Fitting a minibinder to a DUF3945 domain-containing protein

The site on this DUF3945 domain-containing protein mixes leucine, isoleucine, valine and aromatic rings with lysine, aspartate and glutamate. That poses a chemical problem: a binder has to cover nonpolar surface while leaving each nearby charge either water or a partner.

The target sequence, possibly one domain of the protein, is: MQAITDLEGYRATLHVEGKPEEKRQHYFGMKYGHEINPTQAYNLLLGRAIEKDGKWLQFDLNDKDAQGNFRVKEFHSGYGYDLDKSLQSLPLRDHKNGAEIAAIKQQLLQGQRVEVSFLKDGNERRYFIEANPQHKSVNIYDEHSRKISLNTALSAKIIEAVKIADYEQVKELEKQPKK

The starting minibinder, 70 residues long, is: SSPKEEREYREYLKRMKEFLRAFKEYKRKGPGDKKARAEARKRYLEVMKHLPEPIPFEEFLNLVDWILSQ

This is the structural model for those sequences.
Amino acid sequence: MQAITDLEGYRATLHVEGKPEEKRQHYFGMKYGHEINPTQAYNLLLGRAIEKDGKWLQFDLNDKDAQGNFRVKEFHSGYGYDLDKSLQSLPLRDHKNGAEIAAIKQQLLQGQRVEVSFLKDGNERRYFIEANPQHKSVNIYDEHSRKISLNTALSAKIIEAVKIADYEQVKELEKQPKK
Amino acid sequence: SSPKEEREYREYLKRMKEFLRAFKEYKRKGPGDKKARAEARKRYLEVMKHLPEPIPFEEFLNLVDWILSQ
Repeated sequence: MQAITDLEGYRATLHVEGKPEEKRQHYFGMKYGHEINPTQAYNLLLGRAIEKDGKWLQFDLNDKDAQGNFRVKEFHSGYGYDLDKSLQSLPLRDHKNGAEIAAIKQQLLQGQRVEVSFLKDGNERRYFIEANPQHKSVNIYDEHSRKISLNTALSAKIIEAVKIADYEQVKELEKQPKK
Repeated sequence: SSPKEEREYREYLKRMKEFLRAFKEYKRKGPGDKKARAEARKRYLEVMKHLPEPIPFEEFLNLVDWILSQ
């Protein structure tokens, strides 16, 4: 990513990796009092969402204004995207480590695709995650950058069986006299 | 789904239910209770027979704990 700065902001240019003819440009101005840093600009030009000043921002890569800048999708606090809840729904190996979860969260807020380890079939598996405010979720990618579902990342057989067995036991306890 | 596959799935659910009963008792008694832990491990081994590869006991406990916390 290259940037050219002037007195009112900067223009960032991203050359899409593996697609040398495709480049994306956007001018990040200062008139709204909210500077977008180079990491955030890079992630926005990649089509990722960032968090800034209590709201999520994402480019519409198919919609440019008259100046050729991408239009911005905004997801305000009232939209109901809860990144903490979305992270808690993932089978992270370190899910009980508050410091590790906080570090992952801070990177996601900057729009980063974060390497994480999932528990899968008794093995630690490397995956990558990024925030998805539009769908109130987290995107998951394998080591080949292919987007996958949580069920693909984990054995659906184990998750389903545990949930069914738990539900049946709760119903059995509700029918038993108090001991 | 064939009749054989349905029978195997019901057996798997039965073994998982037995494990969860032992797991919840182990959690209630605490990590130092050797009898509750041994019972949980015994039931865990029966569940592992239904998987293509066994999951190490401690990792399976962590995975189940995570699933139940959702």

None of these binders has been made or tested, and structures and outcomes alike are computed.

At the start, the binder's first helix lies along the target helix bearing Ala161, Val162 and Asp166, while its third helix covers target Ile158, Ile159 and Val162. Each mutant is built on the best design so far, the template, and compared with it. Residues belong to the binder unless identified as the target's.

Does Y12P/L13F leave predicted affinity intact? Result: No, it drops sharply. In the template's first helix, Tyr12 hydrogen-bonds to the backbone of target Lys157, and Leu13 rests on target Ala161 and Ile164. The mutant cannot be placed reliably. Proline probably disrupts the helix, though phenylalanine may share the blame.

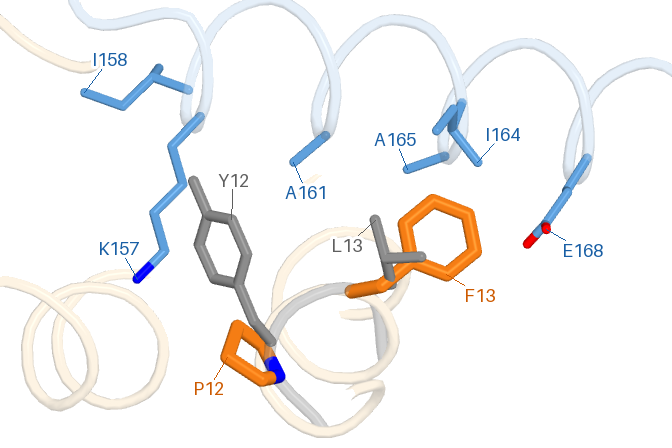
Y12P/L13F is overlaid on the template's pose, with old side chains gray, new ones orange, and target residues, including Lys157, Ala161 and Ile164, blue. In every panel, a dashed line is a polar contact in that particular model; the text counts only contacts that most of the models share.

Is K24R/P54V better, worse or a tie? Result: Better, by prediction. Arg24 keeps lysine's salt bridge to target Asp166 and hydrogen bond to target Gln169. In the loop, Pro54 has no lasting contact, whereas Val54 nestles against target Pro91, Phe118, Lys120 and Tyr127. The binder also shifts, adding contacts from Tyr9, Arg41 and Leu45. Covering that largely nonpolar patch plausibly helps, and both substitutions enter the template.

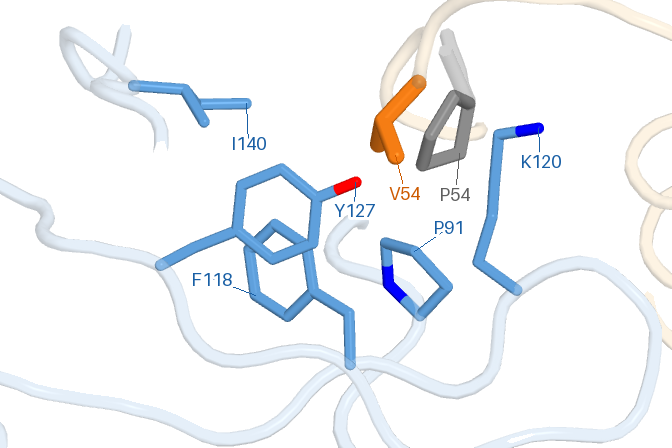
P54V is shown by target Pro91, Phe118 and Tyr127, with the old binder laid onto the new pose.

Will E58F/E59F let the binder engage the target more strongly? Result: No, much less strongly in the model. In the third helix, Glu58 meets target Lys85 and Ser89, while Glu59 only grazes target Ser137. With two rings replacing two charges, no convincing binding arrangement emerges, perhaps because these positions need polar side chains.

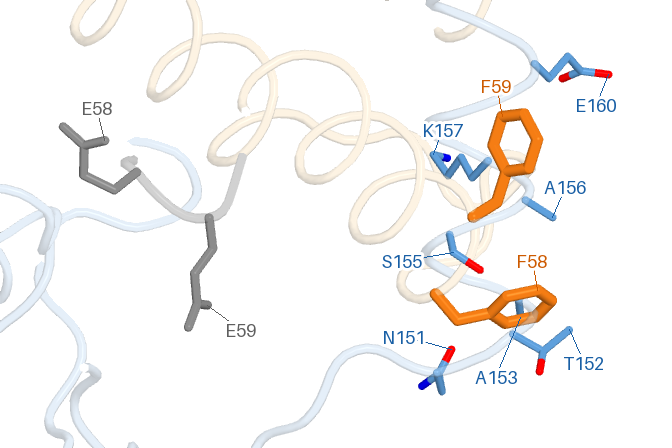
E58F/E59F is overlaid on the template's pose, with target Asn151, Ser155 and Lys157.

Does Y44W lose or gain affinity relative to the template? Result: It gains a great deal of predicted affinity. Tyr44, in the second helix, hardly reaches target Ser89 and Pro91, but Trp44 lies against that proline. Aromatic faces pair well with proline rings, and the broader indole probably covers this one more fully. Trp44 is carried forward.

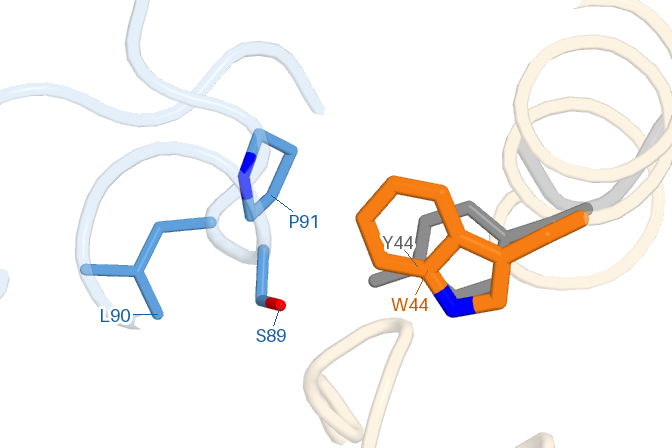
Y44W appears beside target Ser89, Leu90 and Pro91.

If M48F is introduced, what happens to binding? Result: Predicted binding decreases. Either residue at this second-helix position hydrogen-bonds to target Lys120 through its backbone. Elsewhere some contacts form, but Tyr9 and Tyr12 lose their hydrogen bonds to target Glu160 and Lys157. The rigid ring may disturb how the first helix sits.

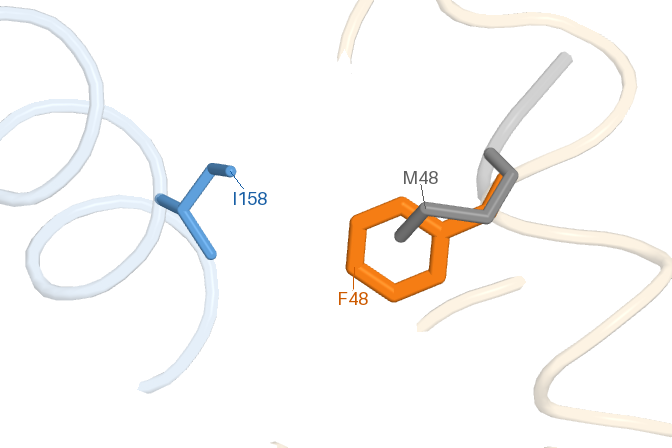
M48F is shown with target Ile158.

What does L13V/I55W do to affinity for the target? Result: It lowers predicted affinity steeply. Leu13 covers target Ala161 and Ile164, and loop residue Ile55 touches target Leu154, but the mutant has no dependable placement. Valine may be too short, tryptophan too bulky, or both.

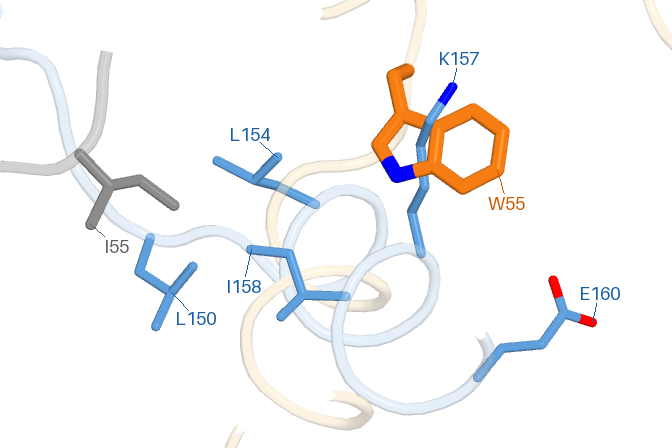
I55W is overlaid on the template's pose near target Leu150, Leu154 and Ile158.

Does E59M leave affinity intact? Result: No, computed affinity falls a long way. Glu59 merely brushes target Ser137, yet with methionine there the model finds no trustworthy complex. The contacts do not explain this loss.

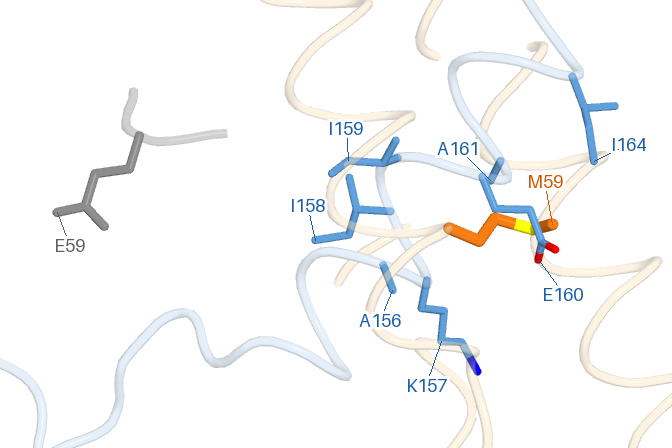
E59M is overlaid on the template's pose, with target Ala156, Lys157 and Glu160.

Which tag fits Y12L: better, worse or tie? Result: Worse, by a wide predicted margin. Leu12 still touches target Lys157 and Ala161 but lacks tyrosine's hydrogen bond, and Leu51 comes away from target Leu154 and Lys157. Either the missing hydroxyl or the missing ring could matter.

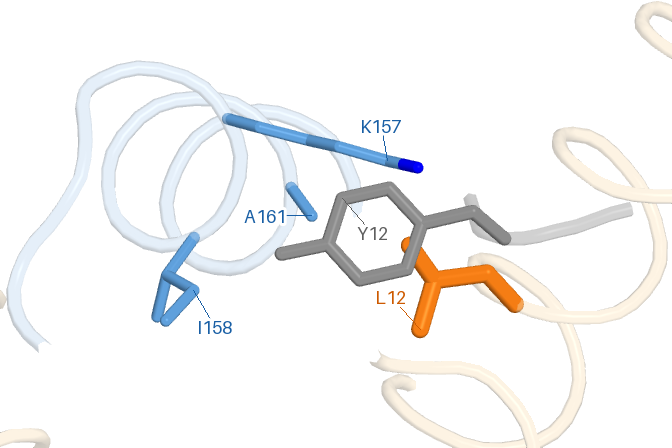
Y12L appears with target Lys157, Ile158 and Ala161.

Will F57Y/L63T strengthen the binder's hold? Result: No, the modelled hold is far weaker. In the third helix, Phe57 makes a backbone-to-backbone hydrogen bond with target Ser89, and Leu63 sits against target Leu150 and Ile158. The mutant's position is uncertain. Small, polar threonine seems ill suited to those greasy partners, although tyrosine's added hydroxyl could also cost something.

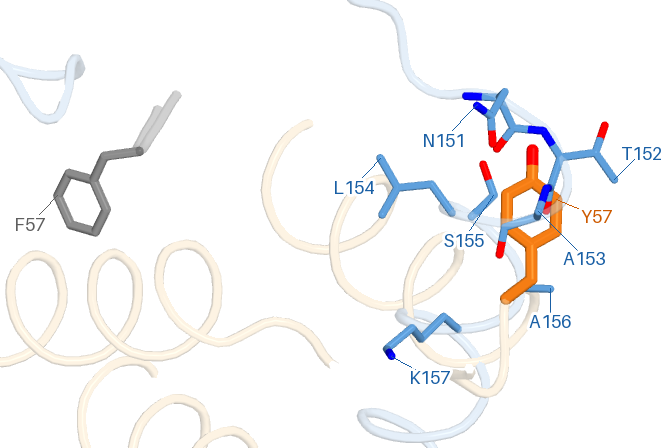
F57Y is overlaid on the template's pose, with target Asn151, Leu154 and Lys157.

Does H50E gain affinity or lose it? Result: It loses heavily in the prediction. His50, at the end of the second helix, has only glancing contact with target Lys157. Glutamate might seem a natural partner for lysine, but the mutant yields no reliable complex, and the contacts leave the reason open.

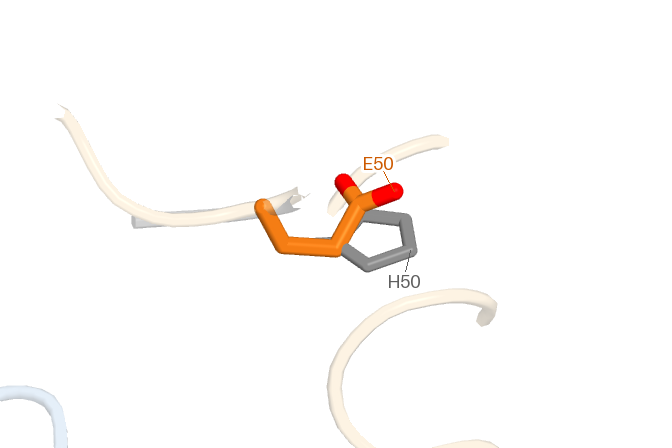
H50E is overlaid on the template's pose, with no target residue close enough to draw.

What happens to binding with V54L? Result: Modelled binding decreases greatly. Val54 fits against target Pro91, Phe118 and Lys120, whereas Leu54 holds no consistent contact, and nearby Pro56 leaves target Ser89 and Leu90. Both side chains are nonpolar, so valine's compact, beta-branched shape is probably what suits this spot.

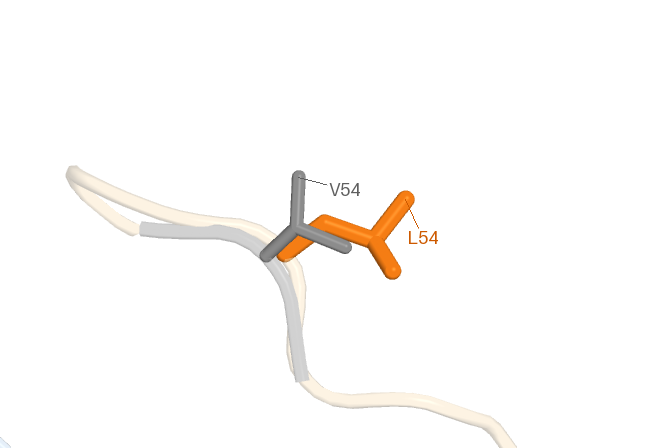
V54L is shown with the old binder laid onto the new pose and no target residue in drawing range.

What does L20Q do to affinity? Result: It lowers computed affinity severely. Leu20, in the first helix, lies across target Ala165, Asp166 and Gln169, and the mutant cannot be positioned with confidence. Despite the polar neighbors, leucine likely supplies a nonpolar fit that an amide cannot replace.

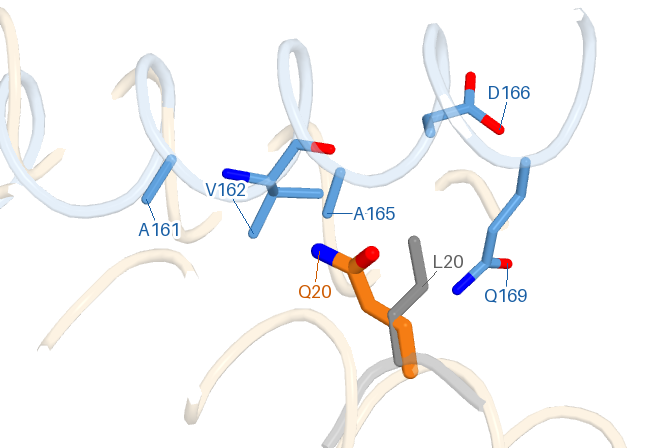
L20Q is overlaid on the template's pose near target Ala165, Asp166 and Gln169.

Does affinity survive I55Y/E58Y intact? Result: No, it is predicted to plunge. Ile55 contacts target Leu154, and Glu58 contacts target Lys85 and Ser89, but with two tyrosines no clear binding mode appears. Rings may crowd this region, though neither position receives one in isolation.

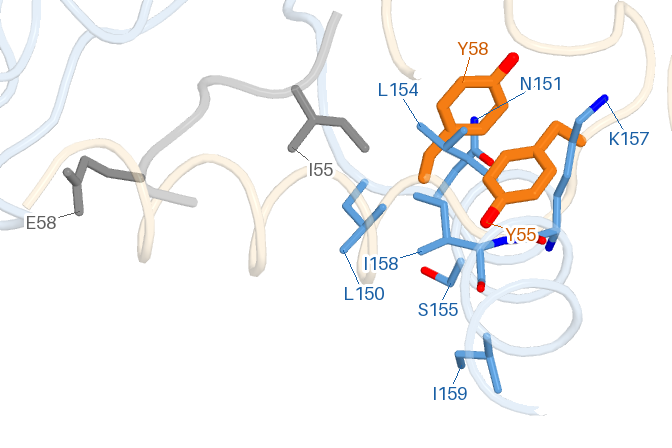
I55Y/E58Y is overlaid on the template's pose, with target Leu150, Leu154 and Ile158.

Is L45E better, worse or level? Result: Far worse in the model. Leu45, in the second helix, leans on target Pro91. Glu45 gives up that contact, and both Pro56 and Glu58 lose interactions with target Ser89. A carboxylate presumably prefers water to proline's nonpolar ring.

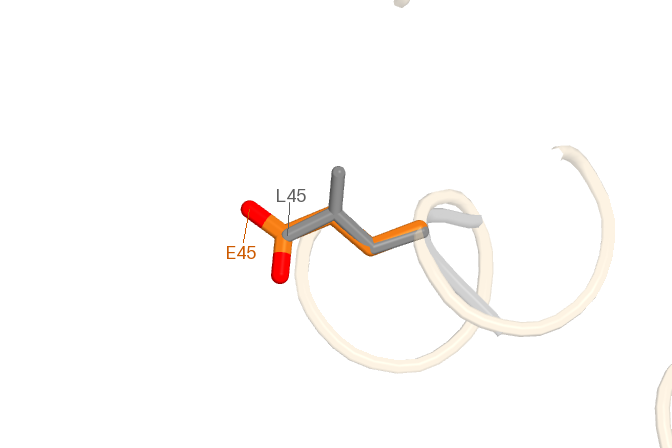
L45E is shown with the old binder laid onto the new pose and no target residue near enough to draw.

Will M48A/E58D let the binder engage more strongly? Result: Yes, more strongly by prediction. Ala48 loses the backbone hydrogen bond to target Lys120. Asp58 lets go of target Lys85 but keeps its backbone bond to target Ser89 and adds another hydrogen bond there, while Ile55 moves from target Leu154 to target Ile158. The shorter acid may suit the serine better, but the credit cannot be divided. Both substitutions join the template.

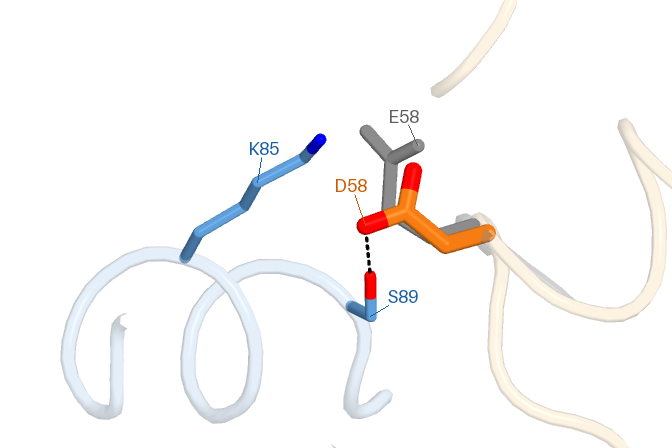
E58D appears beside target Lys85 and Ser89.

Does the reversion R24K lose or gain affinity? Result: Neither, as predicted affinity is about the same. Both residues form a salt bridge with target Asp166 and a hydrogen bond with target Gln169, so either positive side chain seems to serve. This suggests that P54V drives the earlier paired gain. The template keeps Arg24.

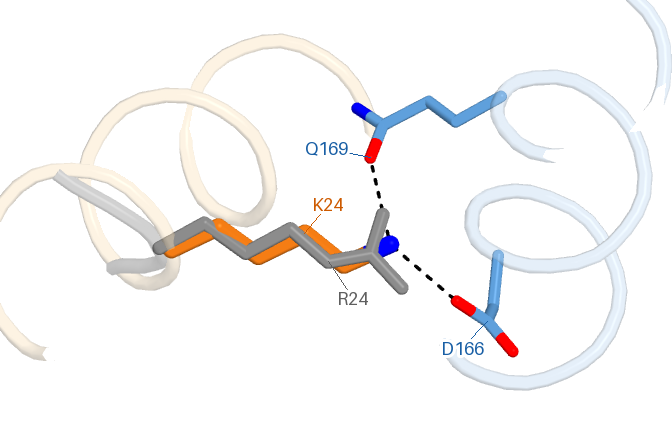
R24K is shown with target Asp166 and Gln169.

What happens to binding if Y12W/R24K is introduced? Result: Predicted binding stays roughly put, and the template is unchanged. Trp12 touches target Ala161 without bonding to target Lys157, and Lys24 keeps the salt bridge. Set beside Y12L, this suggests that a large ring matters more than tyrosine's hydrogen bond, although a new salt bridge from Arg10 to target Glu168 may compensate.

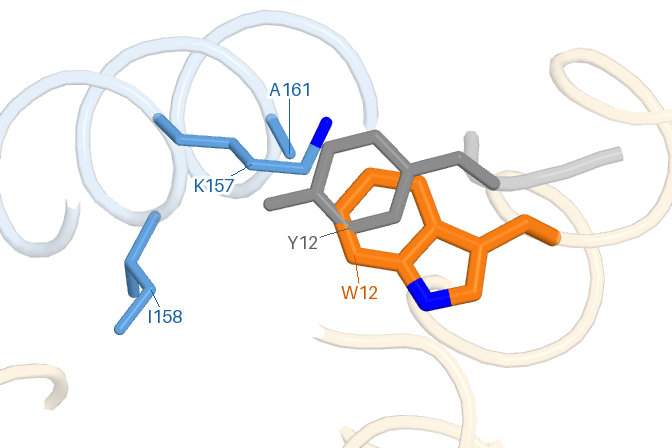
Y12W appears with target Lys157, Ile158 and Ala161.

What does R24Y/E53Q do to affinity? Result: It lowers expected affinity greatly. Tyr24 offers target Asp166 a hydrogen bond in place of a salt bridge, while Gln53 in the loop touches target Ile148 as glutamate does. The lost charge pair is a likely cause, but removing the loop's charge may contribute.

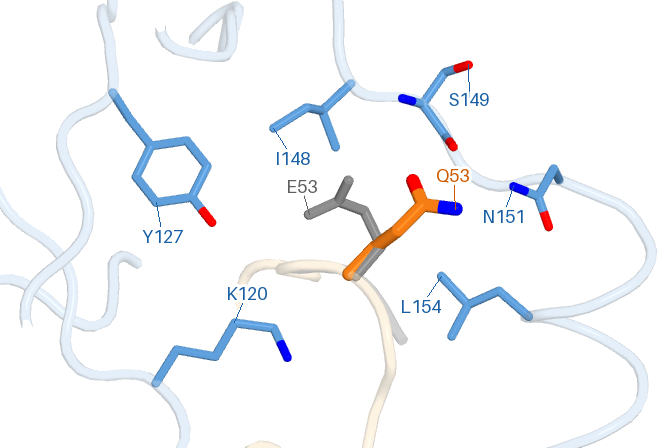
E53Q is shown with target Lys120, Tyr127, Ile148 and Leu154.

The best design overall carries K24R/Y44W/M48A/P54V/E58D. It is predicted to bind far better than the start, and its interface is modelled with confidence.

Its sequence is: SSPKEEREYREYLKRMKEFLRAFREYKRKGPGDKKARAEARKRWLEVAKHLPEVIPFDEFLNLVDWILSQ

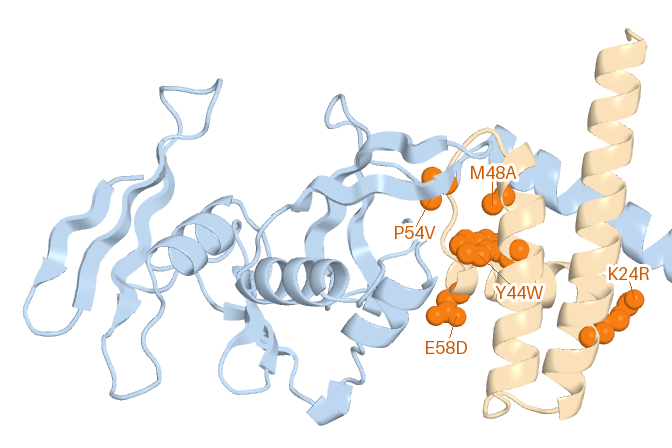
The final complex shows the target in pale blue and the binder in pale orange, with side chains that differ from the start as orange spheres.

Around target Pro91, the predictions favor well-fitted nonpolar side chains: tryptophan at binder position 44, leucine at 45, and a compact valine at 54 that also reaches target Phe118 and Tyr127. Next door, target Ser89 takes hydrogen bonds from the Phe57 backbone and from Asp58, which is favored together with Ala48. Along the target helix, they favor a large aromatic at binder position 12, leucine at 20, and arginine or lysine at 24 facing target Asp166. Leu13, Ile55 and Leu63 add nonpolar cover, though each is changed only as part of a pair.

The predictions argue against polar replacements at binder positions 20 and 45, leucine at 12 or 54, and phenylalanine at 48. On the weaker evidence of paired substitutions, they also discourage proline in the first helix, rings at 55 and 58, and removing the charge at 24. They favor keeping His50 and Glu59 as well, a reminder that a residue with little target contact is not necessarily free to change.